# A nanobody against a RelE/ParE family toxin

The starting design was a 121-residue nanobody (VHH) that sat against a largely helical face of a bacterial RelE/ParE family toxin from a type II toxin-antitoxin system.

Target sequence: MPVIPMTVLFFKTDSGSEPVKEWLKEFQPIDKKALGEDIRTVQIGWPLGMPLVRKMDTNLWEIRINISSGIARIFFTVDDNTMLLLHGFVKKSQSTPKPNLALAKQRLKQSRRS

Starting nanobody: EVQLVESGGGLVQPGGSLRLSCAASGFTISDVATSWVRQAPGKGLEWIGRINFRGNIIYNPSLKSLVTISRDNSKNTLYLQMNSLRAEDTATYYCATDDLEDILDDFIVYWGQGTTVTVSS

Modelled complex:
């Protein structure tokens, strides 16, 4: 009866690695739990926006997640009921998002070609 | 066994109020995030809001003036208070929770069976 929520997938490189999944494994249990909950909130509640999700570009969004060491950012795209996690990082200071945004856009482009 | 059971639905007149309950068993409701979601007849899912393990609540901005989420840990129960109900609020209301053990493997969501609210003029 209930509609199926989005499927969550991790971006996979040509070699088969899943950088976002490996990055998530590095967090302490309490932070991993916070990250997972907010990913689930987007999975269940899509489409949604601020304060949890910011649109960054065409077909590119960012989740903002409070964790013990700062604010985690996870870039993702949505296509055909699939939420694909592209890139994650922690904003610990006044770092710029340009290298992280560029990587997310690159991975978005790669995912659309496969 | 993880279970979520919604209750409190029924027929209500426009302008009325209802409080829905989501009773959890097989886990502690304050340990995980739990969402309220609804589905109107012939429509897709509409997310209402969520309370997380720290007690932080986020609402769908379009609904936040109409609803209040609360949790009673001693009863292992989540609530949805709805006010000033209108015909467009007619839907089946569900609670849904996270995978309780490992968030990295499959992103499984546990759903209740739903409780139906009908707002009839």
């Amino acid at each position: 009866m209930p509609v199926i929520p989005m499927t969550v997938l991790f971006f996979k490189t040509d070699s088969g690695s899943e950088p976002v999944k490996e990055w998530l494994k590095e967090f302490q249990p309490i932070d991993k739990k916070a990250l997972g909950e907010d990913i689930r909130t987007v999975q269940i509640g899509w489409p949604l926006g601020m304060p949890l999700v910011r649109k960054m570009d065409t077909n590119l969004w960012e989740i903002r997640i409070n964790i013990s060491s700062g604010i985690a950012r996870i870039f993702f795209t949505v296509d055909d009921n699939t939420m694909l996690l592209l890139h994650g990082f922690v904003k610990k200071s006044q770092s710029t998002p340009k290298p992280n945004l560029a990587l997310a856009k690159q991975r978005l482009k790669q995912s659309r070609r496969s | 066994e993880v279970q979520l059971v919604e209750s409190g639905g029924g027929l209500v007149q426009p302008g009325g109020s209802l409080r829905l309950s989501c009773a959890a068993s097989g886990f502690t409701i304050s340990d995980v995030a739990t969402s309220w979601v609804r589905q109107a007849p012939g429509k897709g899912l509409e997310w209402i809001g969520r309370i997380n393990f720290r007690g932080n609540i986020i609402y769908n901005p379009s609904l936040k003036s109409l609803v209040t989420i609360s949790r009673d840990n001693s009863k292992n129960t989540l609530y949805l208070q709805m006010n000033s109900l209108r015909a467009e609020d007619t839907a089946t209301y569900y609670c849904a929770t996270d995978d309780l053990e490992d968030i990295l493997d499959d992103f499984i969501v546990y759903w209740g069976q739903g409780t139906t609210v009908t707002v009839s003029s």

All structures and effects on binding were computed, and none was tested by experiment. Residues are numbered sequentially along each chain, not by an antibody scheme.

In the binder's CDR1 loop, backbone hydrogen bonds joined Asp31 and Ala33 to target Lys33 and Glu37. In CDR2, Arg50 formed a salt bridge with target Asp38 and a hydrogen bond to Thr41, while Phe53 lay across target Ile30, Lys33, Ala34 and Glu37. In CDR3, Asp98 paired with target Arg40, Leu104 rested on target Lys21, Leu24 and Lys25, and Phe107 nestled against target Val8, Phe10, Ile39 and Arg40. Framework residues touched the toxin's N-terminus and the stretch from Thr41 to Leu48.

Each round made two swaps in the best nanobody so far, called the reference, and was judged against it.

## The CDR loops and the toxin's central helix

Round 1, p.Asp99Tyr/p.Asp105Glu, was predicted to be neutral, so the starting design remained the reference. The two aspartates had only grazed target Arg40 and Lys21, respectively, and their replacements made no lasting contact. There was apparently little to lose at these positions.

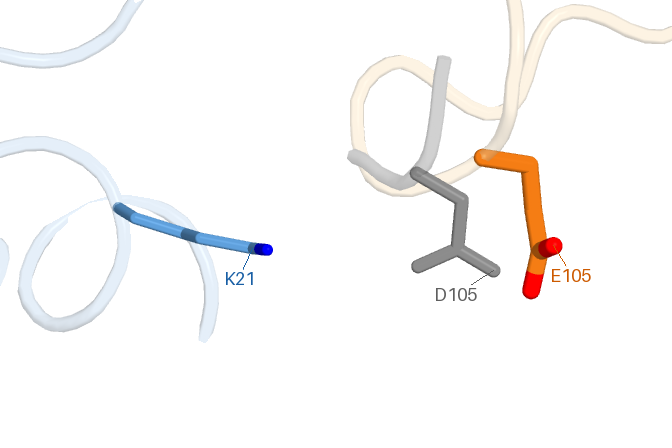
The p.Asp105Glu swap beside target Lys21, with the old side chain in gray, the new one in orange and the target residue in blue. Each close-up shows one of several predicted models, with close polar atoms joined by dashes; some don't hold up in repeat predictions, and the text doesn't count them.

In round 2, p.Arg50Tyr/p.Asp105Gly came out far behind in the prediction and was dropped. The variant could not be placed reliably on the toxin. Tyrosine cannot reproduce the salt bridge to target Asp38, and glycine may have loosened CDR3, but neither explanation could be checked against new contacts.

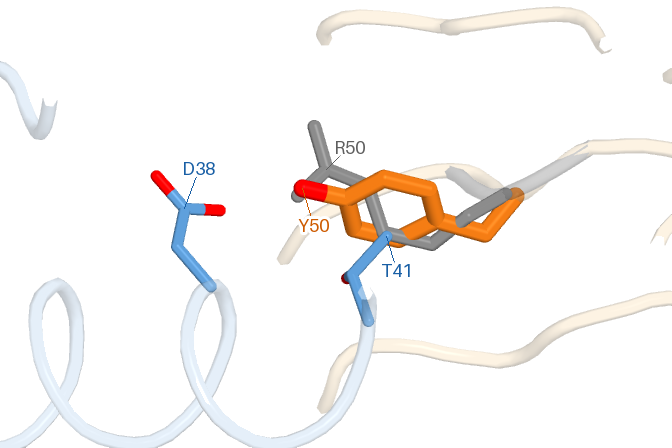
The p.Arg50Tyr swap laid onto the earlier pose, with target Asp38 and Thr41.

Round 3 introduced p.Phe53Asp/p.Phe107Asn, which was expected to reduce affinity and was not kept. Binder Asp53 gained a salt bridge to target Lys33 but sat near the like charge of Glu37. Binder Asn107 made hydrogen bonds to target Val8 and Arg40 while giving up Phe10 and Ile39. The new polar bonds probably did not repay the loss of two aromatic surfaces.

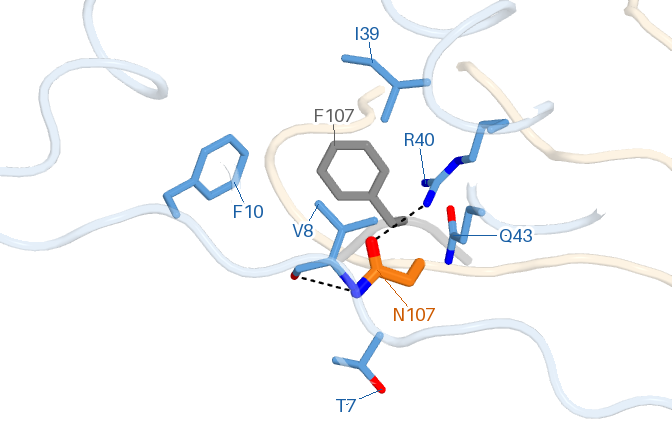
The p.Phe107Asn swap among target Val8, Phe10, Ile39 and Arg40.

With p.Asp31Trp/p.Ala33Tyr, the round 4 variant was predicted to bind worse and was set aside. Binder Trp31 kept the backbone bond to target Lys33. Binder Tyr33 reached target Thr41 and Ile44, but its backbone bond to Glu37 disappeared, as did binder Arg50's packing against Thr41. The larger ring may have crowded its neighbors.

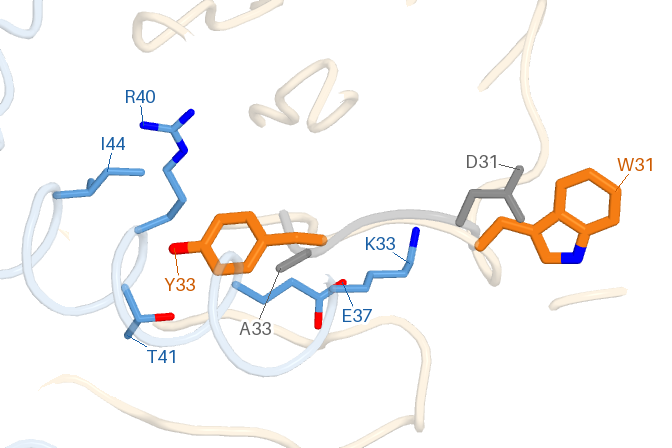
The p.Asp31Trp/p.Ala33Tyr swaps with target Lys33, Glu37, Thr41 and Ile44.

The round 5 pair, p.Arg50Ile/p.Asp98Gln, was predicted to be deleterious, leaving the reference unchanged. Binder Ile50 merely brushed target Thr41, and Gln98 lay against target Arg40 without a complementary charge. The loss of both salt bridges was the likely cost.

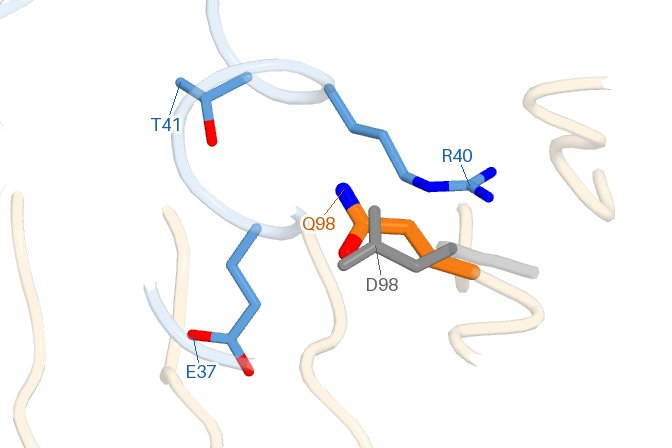
The p.Asp98Gln swap near target Glu37, Arg40 and Thr41.

Round 6, p.Arg50Lys/p.Phe107Tyr, was predicted to bind far worse and was discarded. No dependable pose emerged, although both swaps looked conservative. Lysine keeps the charge but lacks arginine's reach and forked hydrogen-bonding group, while tyrosine adds a hydroxyl that is costly to bury. Either difference could have mattered.

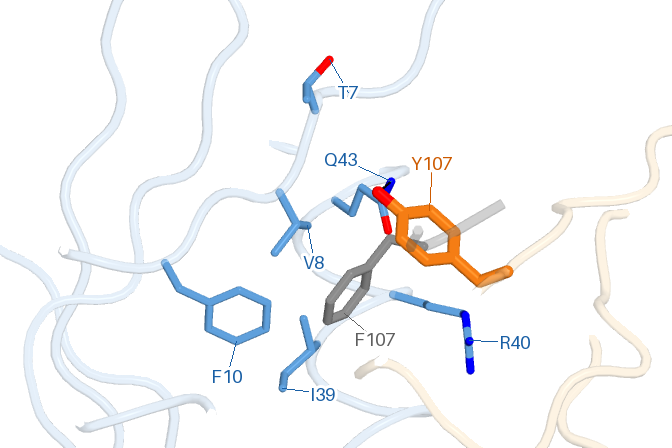
The p.Phe107Tyr swap with target Val8, Phe10, Ile39 and Arg40.

## CDR3 and the surfaces beside the helix

For round 7, p.Ile103Leu/p.Phe107Asp came out behind in the prediction and went no further. Binder Leu103 held on to target Gly36 but lost Lys32. Binder Asp107 exchanged the ring's broad packing for a salt bridge to target Arg40. As in round 3, a polar group seemed a poor substitute on this largely nonpolar patch.

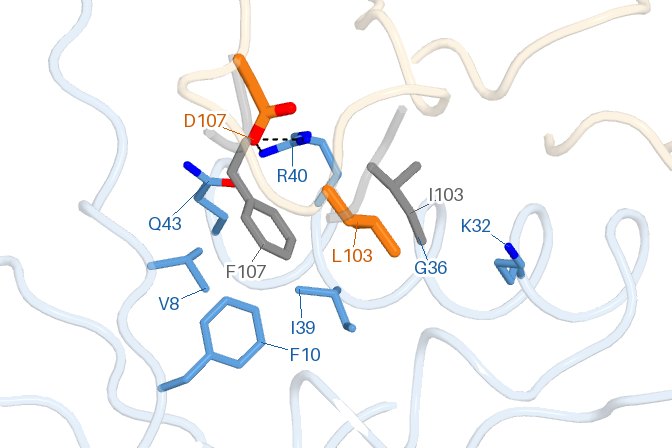
The p.Ile103Leu/p.Phe107Asp swaps with target Val8, Phe10, Lys32, Gly36 and Arg40.

Round 8 combined p.Arg54Thr/p.Leu104Asp and was expected to reduce affinity, so the reference stood. Binder Thr54 lost arginine's faint contacts, and Asp104 touched only target Lys25, leaving Lys21 and Leu24. Nearby lysines might seem to invite an acid, but no salt bridge formed. Their hydrocarbon stems probably served as a packing surface instead.

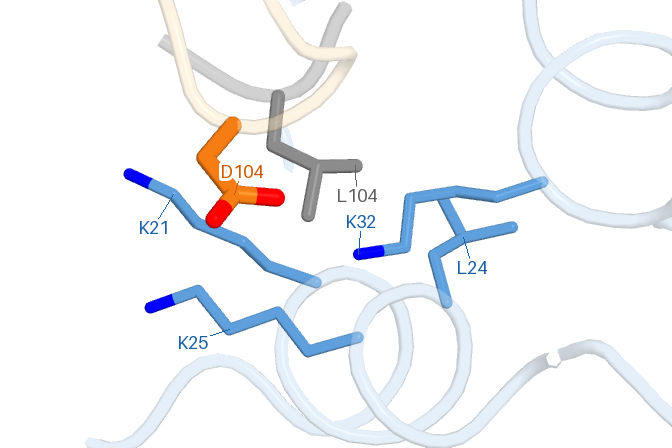
The p.Leu104Asp swap beside target Lys21, Leu24, Lys25 and Lys32.

In round 9, p.Ala96Tyr/p.Asp105Gln was predicted to bind worse and was left behind. Binder Tyr96 pressed against target Ile44, which alanine had scarcely reached, and Gln105 found no stable partner. Meanwhile, binder Val109 and Trp111 both lost target Pro5, suggesting that the added bulk disturbed the surrounding fit.

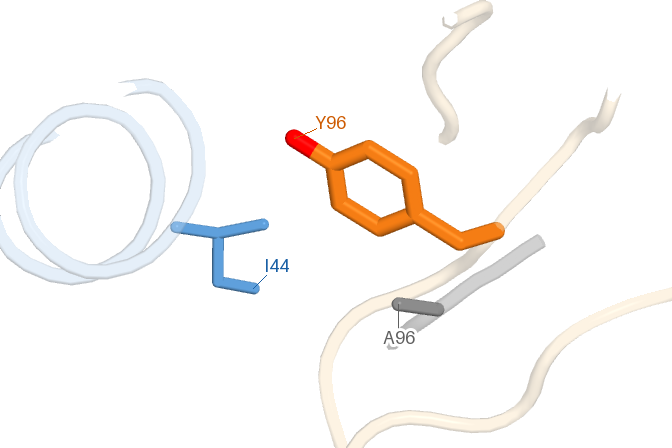
The p.Ala96Tyr swap next to target Ile44.

Round 10, p.Val32His/p.Phe107Leu, came out about level in the prediction and did not replace the reference. Binder His32, like valine, only skimmed target Glu37. Binder Leu107 left target Val8, Phe10 and Ile39 and settled against Pro5, Arg40 and Gln43. This alternative packing appeared tolerable, at least alongside His32.

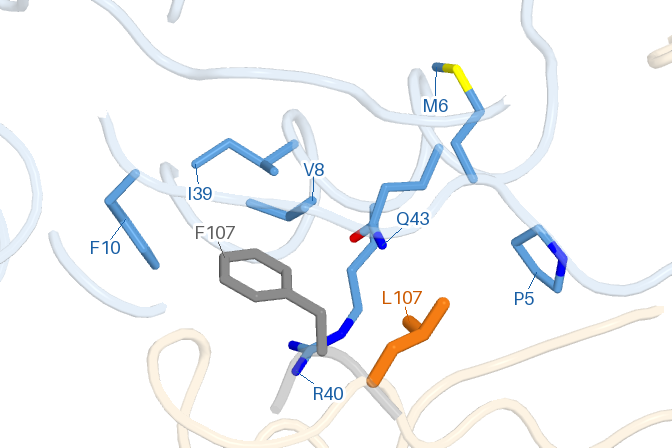
The p.Phe107Leu swap among target Pro5, Val8, Phe10, Ile39, Arg40 and Gln43.

## CDR2 and the acidic pair on the toxin

The swaps of round 11, p.Asn52Pro/p.Phe107Tyr, were predicted to be deleterious and were not retained. Binder Pro52 stayed at the fringe of target Glu37, while Tyr107 leaned on and hydrogen-bonded to target Arg40 alone. The nanobody shifted, and its Arg50 lost the salt bridge to target Asp38. Either proline's rigidity or the new hydroxyl might have prompted the movement.

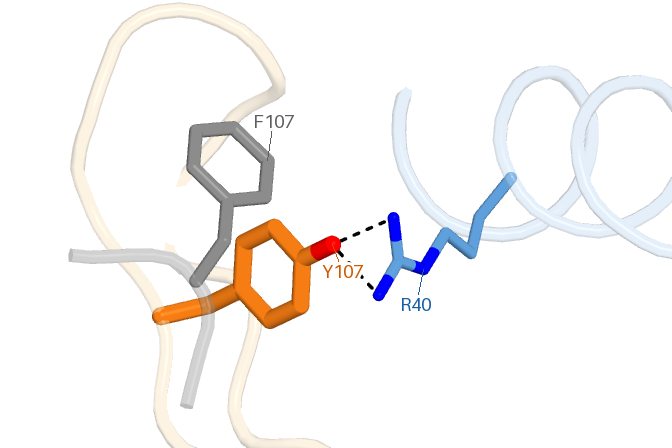
The p.Phe107Tyr swap at target Arg40, with the old binder laid onto the new pose.

Round 12 brought p.Ala33Lys/p.Phe53Asn, which was expected to reduce affinity greatly and was rejected. Its position on the toxin was too uncertain to interpret. Plausibly, lysine was too long for the space alanine had occupied, despite the nearby charge of target Glu37, and asparagine could not cover the helix as phenylalanine had.

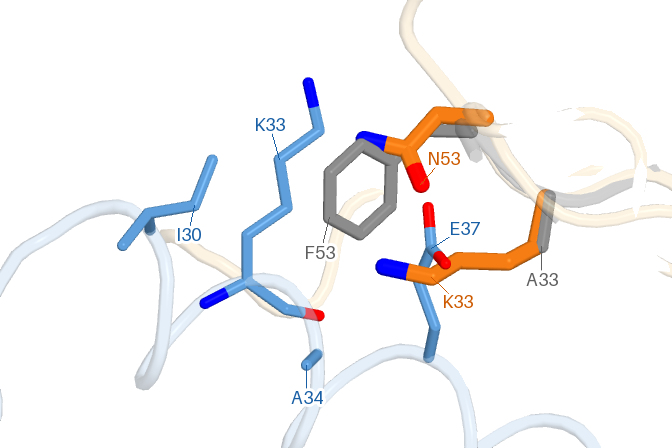
The p.Ala33Lys/p.Phe53Asn swaps laid onto the earlier pose, with target Ile30, Lys33, Ala34 and Glu37.

In round 13, p.Asp31Thr/p.Arg50Ile fell far behind in the prediction and was also dropped. Again there was no trustworthy pose. Every variant replacing binder Arg50 had now fared worse, which pointed to its bonds with target Asp38 and Thr41, although it had never been changed alone.

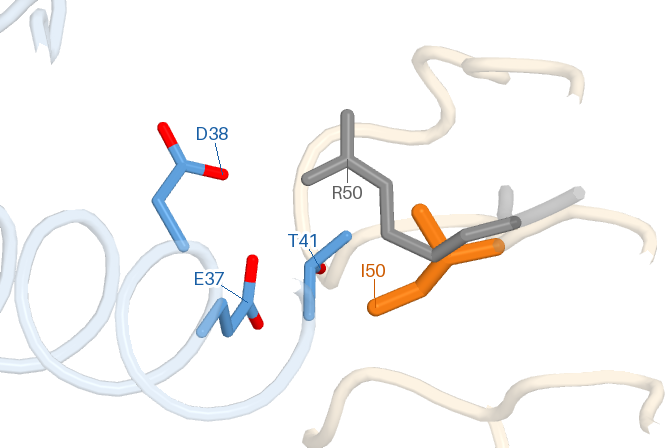
The p.Arg50Ile swap with target Glu37, Asp38 and Thr41.

## Loop contacts around the helix and its flanks

Round 14, p.Val32His/p.Leu100Asn, was predicted to bind better and became the reference. Binder His32 remained marginal at target Glu37. Binder Asn100 lightly touched target Arg40, where leucine had made no consistent contact, and binder Ala96 gained packing against target Ile44. These small changes did not clearly explain the gain, though CDR3 may have settled more favorably.

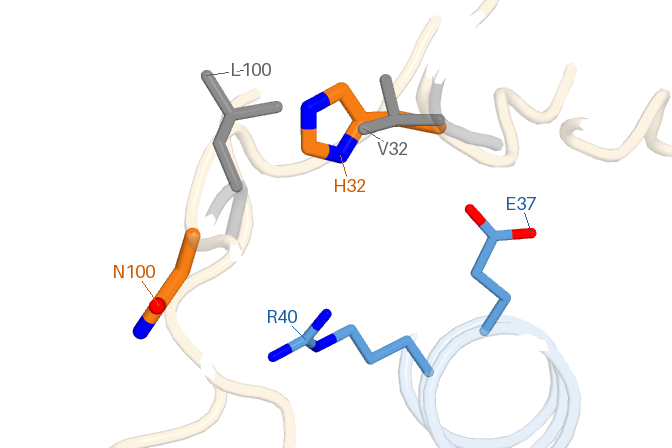
The p.Val32His/p.Leu100Asn swaps near target Glu37 and Arg40.

Built on that reference, round 15's p.His32Lys/p.Asp102Lys was predicted to be deleterious and was not adopted. Binder Lys32 formed no salt bridge with target Glu37, and binder position 102 lost the backbone hydrogen bond it had made to target Arg40. Reversing the charge near that arginine may have pushed the loop away.

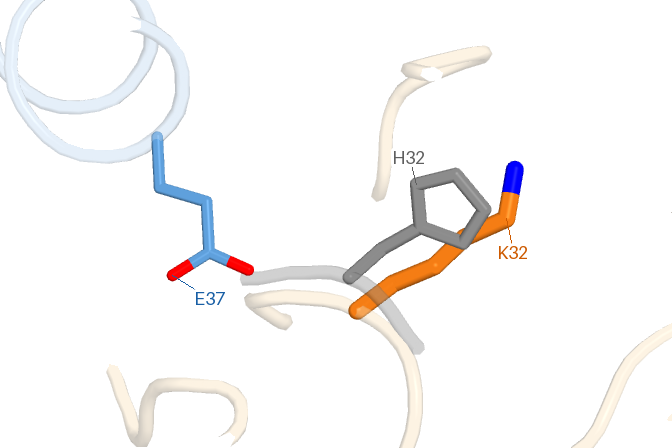
The p.His32Lys swap beside target Glu37.

With p.Ile58Gly/p.Leu104Met, round 16 came out behind in the prediction, and the reference held. Binder Met104 preserved leucine's contacts with target Lys21, Leu24 and Lys25, whereas Gly58 lost isoleucine's packing against target Pro51. That loss was the more visible explanation, but the swaps were not tested separately.

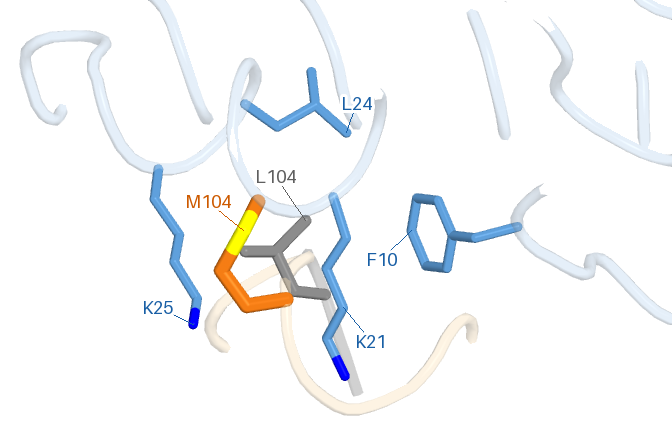
The p.Leu104Met swap with target Phe10, Lys21, Leu24 and Lys25.

Round 17, p.Arg54Lys/p.Phe107Met, was predicted to bind worse and was not carried forward. Binder Lys54 had no persistent contact. Binder Met107 lay along target Arg40, Gln43 and Ile44, away from Val8, Phe10 and Ile39. Since leucine had left the same patch in the neutral round 10, that departure alone did not explain the result.

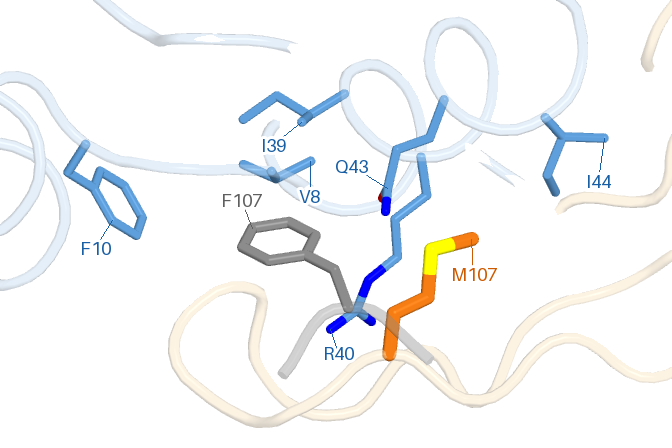
The p.Phe107Met swap among target Val8, Phe10, Ile39, Arg40, Gln43 and Ile44.

In round 18, p.Glu101Ser/p.Leu104Phe was expected to enhance affinity and became the reference. Binder Ser101 fitted against target Gly36 and Glu37, where the longer glutamate may have been repelled. Binder Phe104 kept leucine's partners and added target Phe10, while binder Ile103 gained target Phe10 and Ile39. The broader packing apparently outweighed the loss of the salt bridge between binder Asp98 and target Arg40.

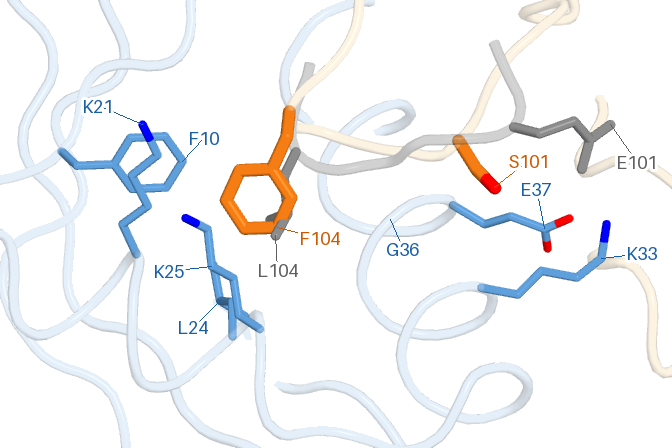
The p.Glu101Ser/p.Leu104Phe swaps with target Phe10, Lys21, Leu24, Lys25, Gly36 and Glu37.

## The interface as a whole

The best design carried p.Val32His/p.Leu100Asn/p.Glu101Ser/p.Leu104Phe. It was predicted to bind far better than the start, with moderate confidence in the modeled interface.

Final nanobody: EVQLVESGGGLVQPGGSLRLSCAASGFTISDHATSWVRQAPGKGLEWIGRINFRGNIIYNPSLKSLVTISRDNSKNTLYLQMNSLRAEDTATYYCATDDNSDIFDDFIVYWGQGTTVTVSS

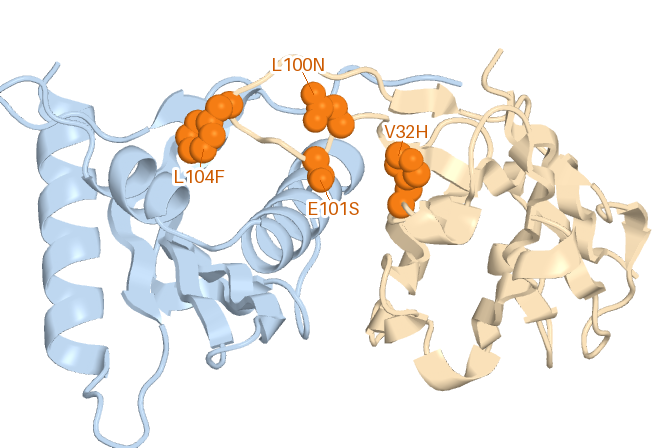
The final complex, with the target in pale blue, the binder in pale orange and the side chains that differ from the start as orange spheres.

Because swaps always came in pairs, preferences at single positions remained inferences. Along the toxin's central helix, the predictions favored arginine at binder position 50, facing target Asp38 and Thr41, and phenylalanine at 53, covering target Ile30 and Ala34. They favored small side chains at binder positions 33 and 101, close to target Glu37, and a CDR3 whose Asn100, Asp102 and Asp105 offered backbone hydrogen bonds to target Arg40.

Beside the helix, they favored hydrophobic side chains: binder Ile103 and Phe104 around target Phe10 and Leu24, binder Ile58 on target Pro51, and binder Phe107, or possibly leucine, against target Pro5, Arg40 and Gln43. They argued against replacing binder Arg50 even with lysine, adding bulk at 33 or 96, placing a positive charge at 102, or putting small polar or acidic side chains at 53, 104 or 107.